# Side-chain edits in a minibinder against a bacterial SRPBCC domain-containing protein

The target was a bacterial SRPBCC domain-containing protein.

Target sequence: MTVGYQRIKGLREQGQRRSGEYEASKSRTLPVSLTKLYRAFSQPRLQSQWLPDVTLAVRSATPNKYIHITWEDGTSVDAGFTSKARSKAQVAVQHRKLQSKEAANRMKQYWTERLDALAEMLAPGGNGKS

Starting binder, an 81-residue minibinder: SRVRRLMEDALDSLEYMRREEPDPKVDALFNRLKRIYGGPPVDRRPLRSFVRRVQRYVADSDDDVNPNLVILMKRIEEYLQ

This is the structural model for those sequences.
């Protein structure tokens, strides 16, 4: 267990686990409705457009609020959705059960890039039609 | 307990946010959760109200709010179901 390592920076890091596992997190606010943002995560056809080459399983979901995902490597991903306006919503992604700081850094970069791709897909004139 | 660990993680997230940028709204959220955390046993009504207050703060913010805090609220909300 590596609890001490996760607490080295204390209150400056994105939510470290007490179990010695690592987490990576990223959020993004997009100019889309809450429902449209949620569908991009919950509908396989839309999901595959911005998360290509990933095998994942939705374990449970509360519509427009929250999705629990098992990632292809057995790690866990949680996505939470918050409406800010009729056409403005935030998604927060937390990737848990990562086994090292290096894995967490990789996944933070990965989610940064994927959420940028999601933003492009959902933008006006974006490729949400394919 | 599981809910106490979730509250501890949320306090850590709020403290991190305070250190990055002073914000009276974040200070108020931190102090409210700290009071709920300090009371044995954990009272579900104040905790549910706290979750709603954080969600309103997220909804009202122009910027992306700390993703760990957002997810922790969803987890606490599930606990309270």
């Amino acid at each position: 267990m590596t609890v001490g390592y996760q607490r080295i920076k204390g209150l400056r890091e994105q939510g470290q686990r007490r179990s010695g596992e690592y987490e990576a997190s990223k959020s993004r606010t997009l100019p889309v409705s809450l429902t449209k943002l949620y569908r991009a995560f919950s509908q396989p056809r839309l999901q595959s457009q911005w998360l290509p080459d990933v095998t994942l399983a939705v374990r449970s979901a509360t519509p427009n609020k929250y999705i629990h995902i098992t990632w292809e490597d057995g790690t866990s991903v949680d996505a939470g959705f918050t409406s800010k306006a009729r056409s403005k919503a935030q998604v927060a992604v937390q990737h848990r059960k990562l086994q090292s700081k290096e894995a967490a850094n990789r996944m933070k970069q990965y989610w940064t890039e994927r959420l940028d791709a999601l933003a492009e897909m959902l933008a006006p004139g974006g490729n949400g039609k394919s | 307990s599981r809910v106490r660990r979730l509250m501890e993680d949320a306090l850590d997230s709020l403290e991190y946010m305070r250190r990055e940028e002073p914000d009276p709204k974040v200070d108020a959220l931190f102090n409210r959760l700290k009071r709920i955390y300090g009371g044995p046993p954990v009272d579900r009504r104040p905790l549910r109200s706290f979750v709603r207050r954080v969600q309103r703060y997220v909804a009202d913010s122009d910027d992306d709010v700390n993703p760990n805090l957002v997810i922790l609220m969803k987890r606490i909300e599930e606990y309270l179901q």

No binder here was made or assayed; all structures and binding effects are computed predictions.

## P67→T

The P67→T edit was predicted to weaken the interaction. In the binder's fourth helix, P67 had rested against target strand residues S25, K26, S27 and A92. Threonine added hydrogen bonds to S27 but lost K26, and the binder shifted, costing its V65 and N68 hydrogen bonds to the target. The compact proline ring probably seated this region better than a polar replacement could.

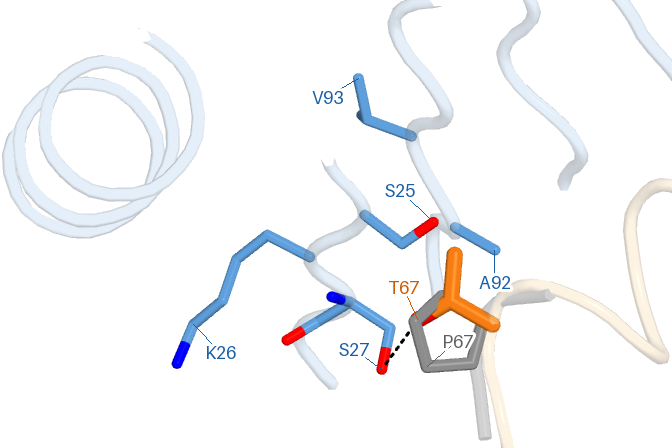
P67→T beside target S25, K26, S27 and A92, with the old side chain gray, the new one orange and target residues blue. Only one of the repeated predictions is pictured each time, with dashes for its possible hydrogen bonds; the text follows the consensus of the predictions, so the two can differ.

## Y16→R

In the presence of Y16→R, predicted binding appeared unaffected. The tyrosine, in the binder's first helix, had only grazed target E13. Arginine could in principle pair with that glutamate, but it formed no lasting contact, and the edit was not kept.

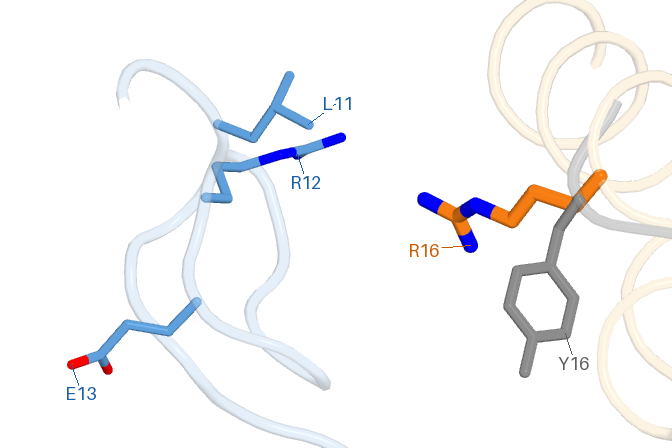
Y16→R near target L11, R12 and E13.

## M73→A

The M73→A mutant, modelled with the target, was seemingly a stronger binder, and it became the parent sequence. Neither side chain at this fourth-helix position made steady contact with the target, so contacts did not explain the gain. Alanine favors helices, and an effect on the binder's own structure was one possibility.

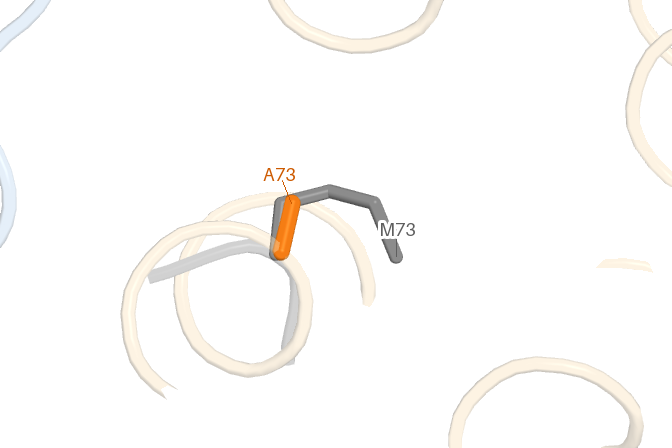
M73→A, with no target residue close enough to be drawn.

## P67→F

Mutant P67→F was predicted to lower affinity sharply. Proline had fitted against target S25, K26, S27 and A92, whereas phenylalanine gave no reliable model of the complex. The large aromatic ring probably needed more room than this close approach to the strands allowed.

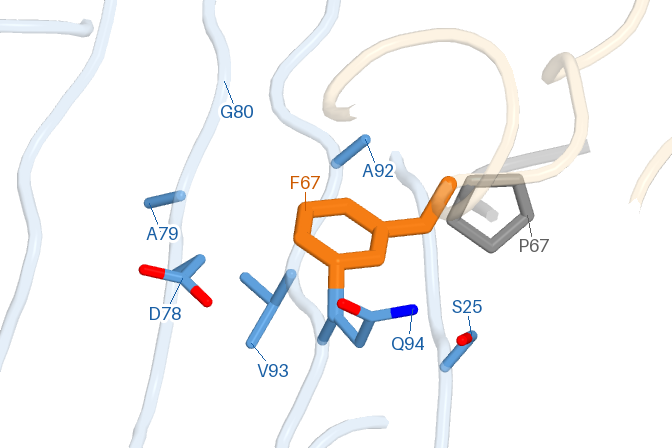
P67→F among target S25, D78, A92 and Q94.

## I71→Y

Next came I71→Y, which badly hurt predicted binding. I71, a helical turn beyond P67 in the binder, had packed against target D78, A79, A92 and Q94. With tyrosine, the binder could not be placed with confidence. A surface built partly from alanines seemed to suit a branched aliphatic side chain better than a long, rigid phenol.

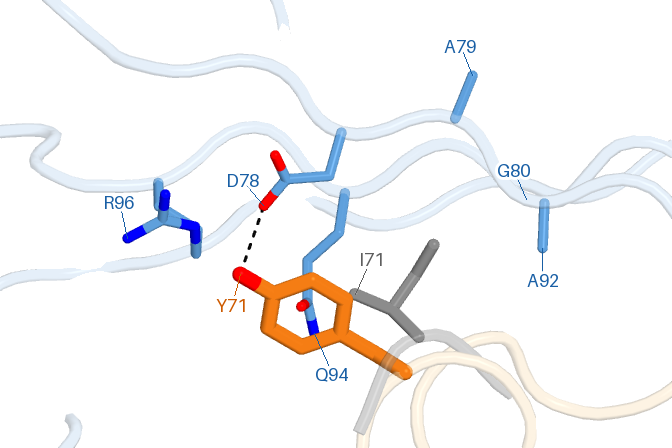
I71→Y near target D78, A79, A92, Q94 and R96.

## F30→Y

The F30→Y edit left the modelled interaction essentially alone. F30, in the binder's second helix, had leaned on target Y5, and tyrosine made no persistent contact. That aromatic pairing apparently contributed little. The parent sequence kept phenylalanine.

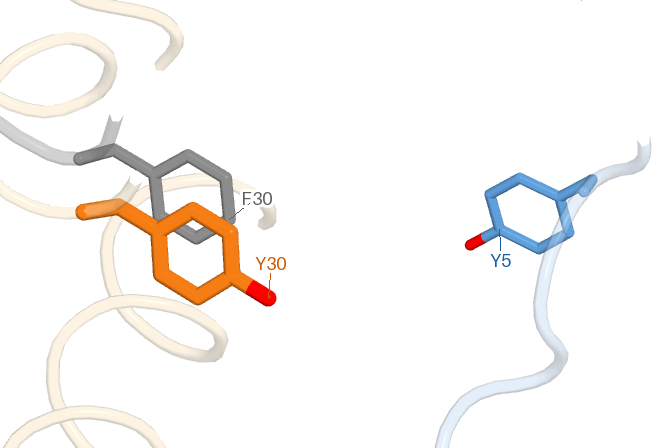
F30→Y beside target Y5.

## V65→H

With V65→H, computed binding appeared diminished. V65, in the loop before the binder's fourth helix, had made backbone hydrogen bonds to target S27 and Q90. Histidine kept no steady contact, and the binder moved, losing the backbone bond from its D63 to target K84 while its first helix gained polar contacts with target R17 and R18. The side chain probably mattered by holding the loop backbone in position.

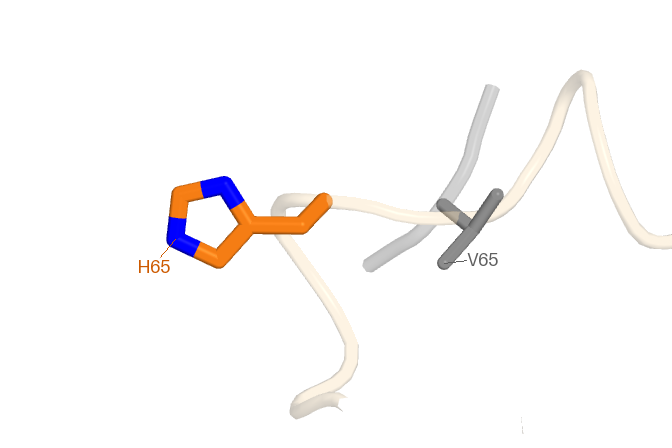
V65→H, with the old binder laid onto the new pose and no target residue near enough to be drawn.

## D12→I and P67→Q

The mutant carrying D12→I and P67→Q was seemingly a far weaker binder in the model, and it had no trustworthy pose. The edits removed both the salt bridge from the binder's first helix to target R12 and the proline that lay on target S25, K26, S27 and A92. Earlier results made position 67 a suspect, but the two effects could not be separated.

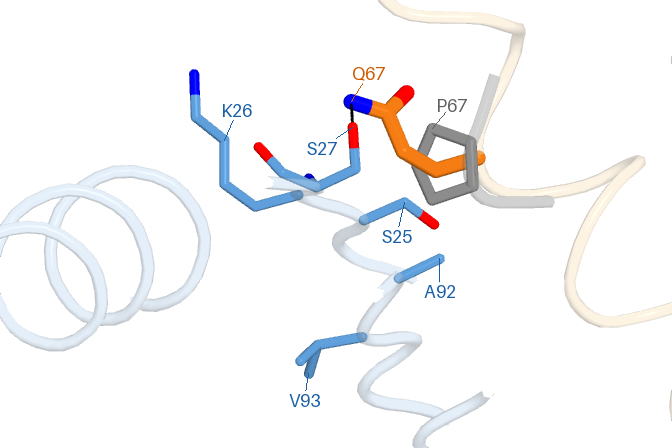
P67→Q near target S25, K26, S27 and A92.

## P67→Y and I71→F

The pairing of P67→Y with I71→F was predicted to be strongly affinity-lowering, again without a dependable structure. Both original side chains had packed around target A92. Crowding by the aromatic rings was a plausible cause, in keeping with the single aromatic edits at each position.

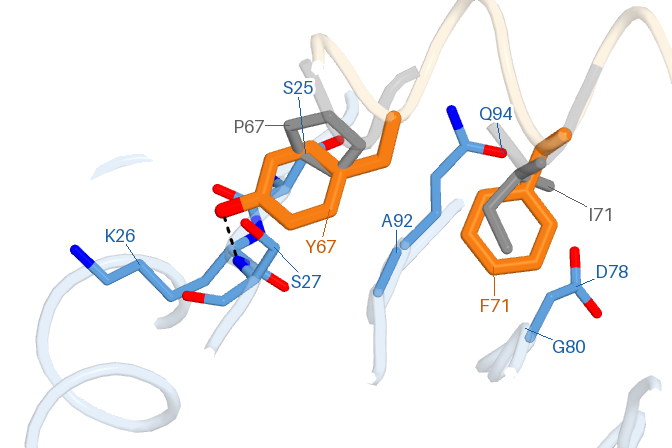
P67→Y and I71→F near target S25, S27, D78, A92 and Q94.

## K74→F and E78→F

Together, K74→F and E78→F helped predicted binding, and both joined A73 in the parent sequence. Further along the binder's fourth helix, K74 had packed on target Y66, G80 and F81 and hydrogen-bonded to the F81 backbone. F74 gave up that bond, kept the packing and also reached target K65. Binder E78 had contacted target Y66 and hydrogen-bonded to target H68, whereas F78 lay on S60 and Y66. In the binder's loop, D64 gained contacts with target S27 and Q90.

Target G80, having no side chain, may have left room for a ring, and Y66 offered an aromatic partner. Nonpolar packing thus seemed to repay the lost hydrogen bonds, although neither edit could be credited alone.

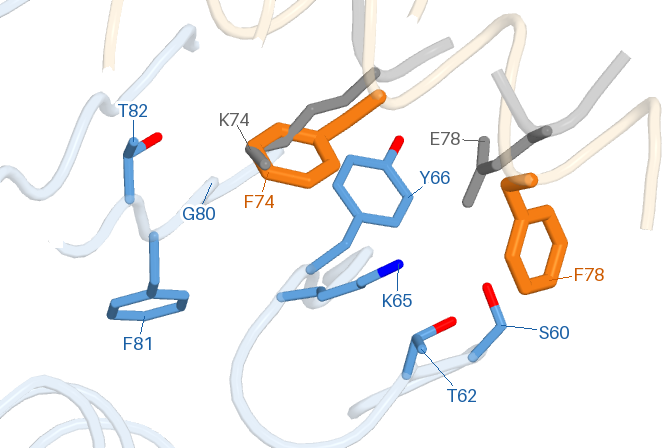
K74→F and E78→F against target S60, K65, Y66, G80 and F81.

## I71→Y in the F74/F78 parent sequence

On this new background, I71→Y was predicted to weaken the interaction greatly. Tyrosine kept contact with target D78 and Q94 and hydrogen-bonded to R96, but it abandoned A79 and A92. Binder V58 also lost its backbone bond to target K84, and binder D64 lost its contacts with S27 and Q90. A new hydrogen bond was apparently poor compensation for isoleucine's fit over the alanines.

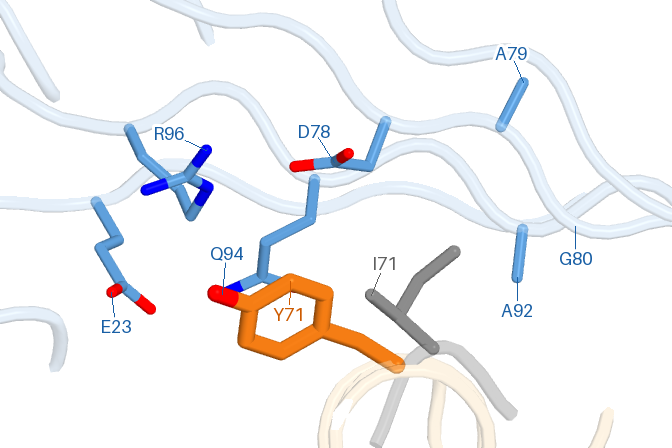
I71→Y among target D78, A79, A92, Q94 and R96.

## K34→R and D64→M

In the presence of K34→R and D64→M, modelled binding appeared greatly diminished. In the binder's second helix, K34 had touched target G4, while arginine only brushed target M1. In the loop, D64 had hydrogen-bonded to target S27 and T29 and packed against R28 and Q90. Methionine, lacking the carboxylate, made no steady contact here. Binder D62, D63 and V65 also lost their backbone bonds to target K88, K84 and Q90. The loop's detachment may have mattered, but this mutant did not isolate the cause.

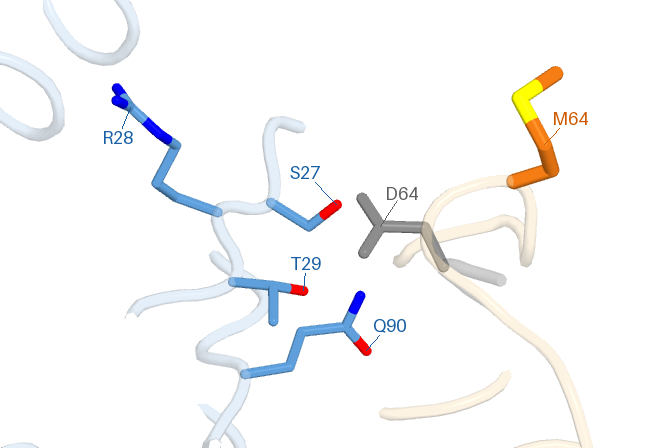
D64→M beside target S27, R28, T29 and Q90.

## K34→R

The K34→R mutant was seemingly no different as a binder in the model, and it was not kept. Arginine preserved the charge but lost the contact with target G4, while the binder's first helix picked up contacts with target G15 and R18. The previous loss therefore pointed to D64→M or to the combination.

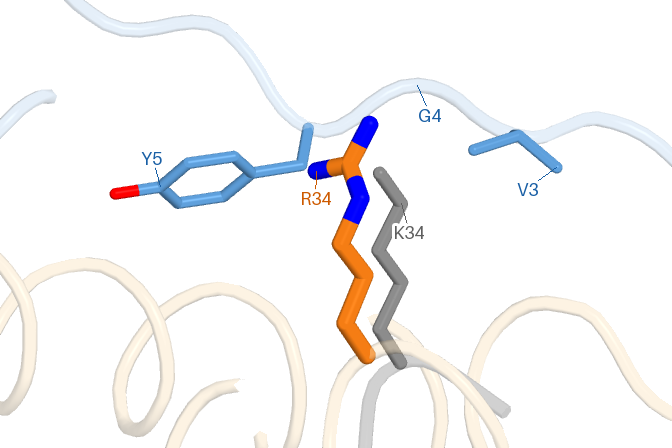
K34→R near target V3, G4 and Y5.

## E8→L and D64→M

The combination of E8→L and D64→M was predicted to reduce affinity severely. E8, in the binder's first helix, had only skimmed target L11 in the parent sequence, and leucine found no stable partner. M64 again lost aspartate's hold on target S27, R28, T29 and Q90, the same loop backbone bonds disappeared, and the binder shifted. New first-helix contacts with target R17 and R18 did not appear to compensate.

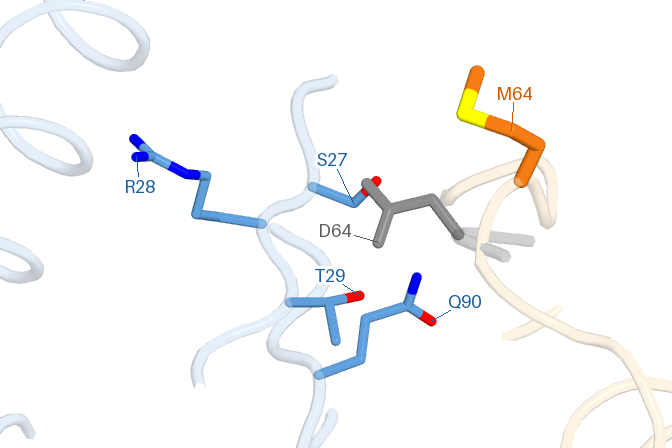
D64→M near target S27, R28, T29 and Q90.

## R19→N and F78→S

Taken together, R19→N and F78→S did not appreciably change predicted binding, and neither was kept. Binder position 19, in the first helix, had no regular target contact before or after. At position 78, serine gave up the ring's packing on target S60 and scarcely reached Y66. This suggested that F78 was dispensable and F74 the more important ring, provided R19→N was not masking a loss.

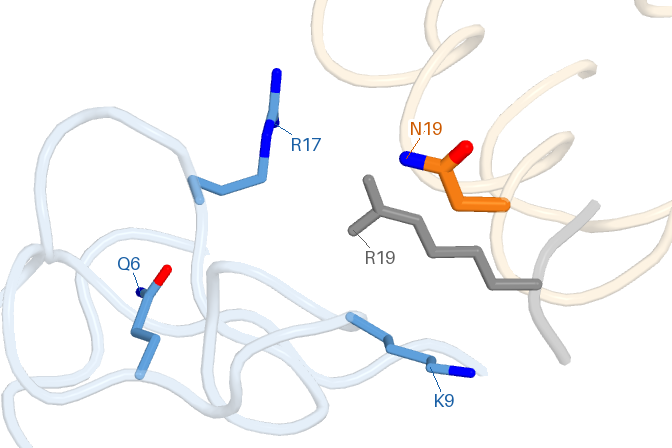
R19→N near target Q6, K9 and R17.

## P22→A

The P22→A edit left the computed interaction about where it was and was not carried forward. The pose shifted, but neither residue in this binder loop steadily engaged the target. Unlike P67, this proline had no packing against the target to lose.

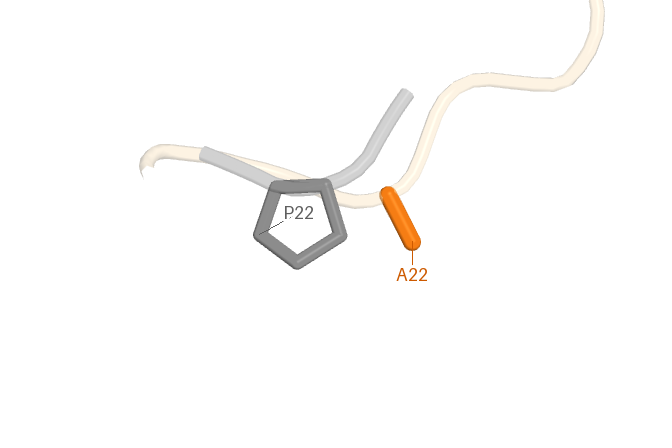
P22→A, with the old binder laid onto the new pose and no target residue within drawing range.

## E8→L

With E8→L alone, predicted binding appeared unaffected, and the parent sequence stood. A glancing contact with target L11 gave way to an equally slight one with target R18. The acidic side chain seemed unnecessary, so this edit by itself did not account for the loss seen alongside D64→M.

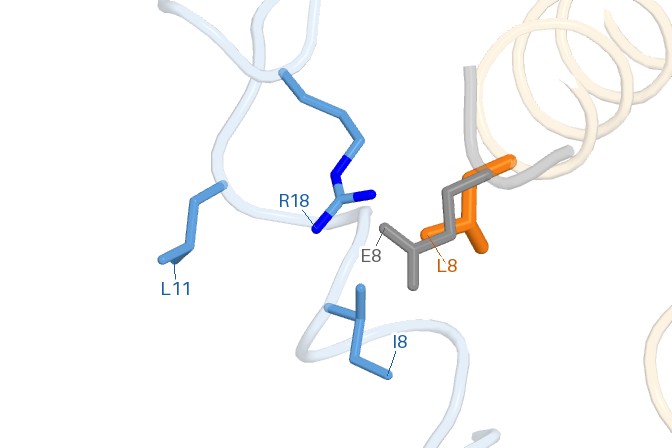
E8→L near target I8, L11 and R18.

## R18→W

The modelled R18→W mutant seemed to bind about as well as the parent sequence, which it did not replace. The binder's first-helix arginine had made no sustained contact, and tryptophan only grazed target Y5. As the pose shifted, binder V65 and V70 gained contacts while D64 and I71 lost some. A large ring at the margin brought no evident benefit.

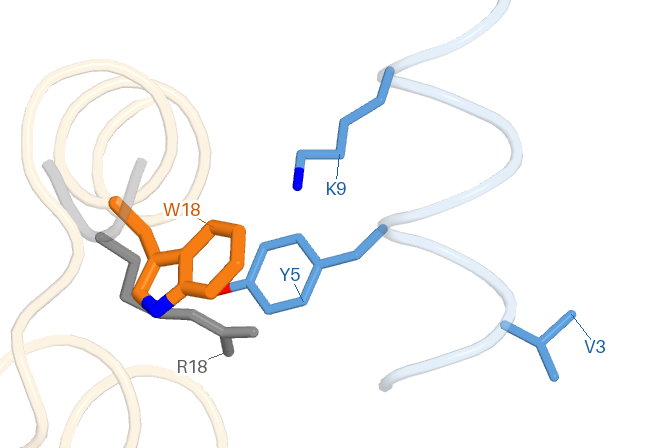
R18→W near target V3, Y5 and K9.

## D64→M and L72→A

The mutant combining D64→M and L72→A was predicted to preserve affinity, and it was not adopted. Binder position 72, in the fourth helix, had no steady target contact with either side chain. Methionine again lost aspartate's hydrogen bonds, and the backbone bonds to target K84, K88 and Q90 were missing as before. This time, however, M64 packed on target S27 and R28, binder D12 formed a salt bridge with target R18, and binder N68 hydrogen-bonded to target E23.

These contacts may have offset the losses, though they did not reveal how L72→A was involved. The cost of replacing D64 apparently depended on the rest of the sequence.

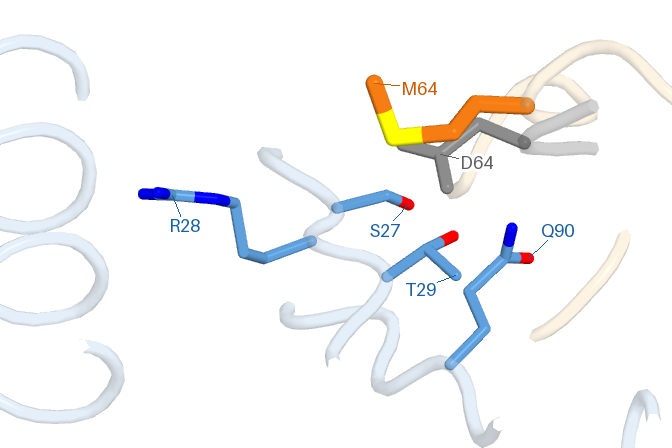
D64→M against target S27, R28, T29 and Q90.

## The resulting design

The best design carried M73→A, K74→F and E78→F. It was predicted to bind far better than the starting binder, with a confidently modelled interface.

Final sequence: SRVRRLMEDALDSLEYMRREEPDPKVDALFNRLKRIYGGPPVDRRPLRSFVRRVQRYVADSDDDVNPNLVILAFRIEFYLQ

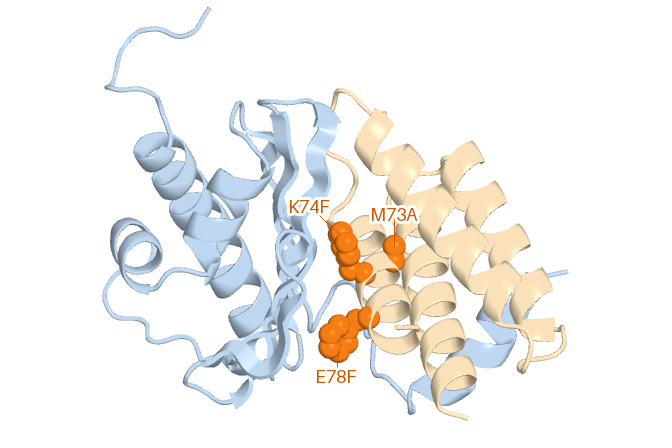
The whole final complex, with the target pale blue, the binder pale orange and side chains that differ from the start as orange spheres.

## What the predictions favored for this target

The predictions favored a binder whose fourth helix lay along the target's strands, with compact side chains near target A92. Binder position 67 preferred proline to threonine or phenylalanine, and position 71 preferred isoleucine to tyrosine. Aromatic rings were best avoided at both. Between them, binder N68 hydrogen-bonded to target S25 and Q94 and V70 packed on A92, although neither was varied.

Further along, the patch around target Y66, G80 and F81 welcomed aromatic packing. Phenylalanines at binder positions 74 and 78 were favored as a pair, with indirect evidence that 74 mattered more. Alanine was preferred to methionine at binder position 73, for reasons the contacts did not show.

The preceding binder loop supplied backbone hydrogen bonds to target K84, K88 and Q90. Valine suited position 65 better than histidine. Aspartate, bonded to target S27 and T29, was the safer choice at 64, since methionine was tolerated only alongside L72→A. Single edits in the binder's first two helices made little predicted difference. Above all, the predictions argued against trading a close fit on the target's strands for extra bulk or a new hydrogen bond.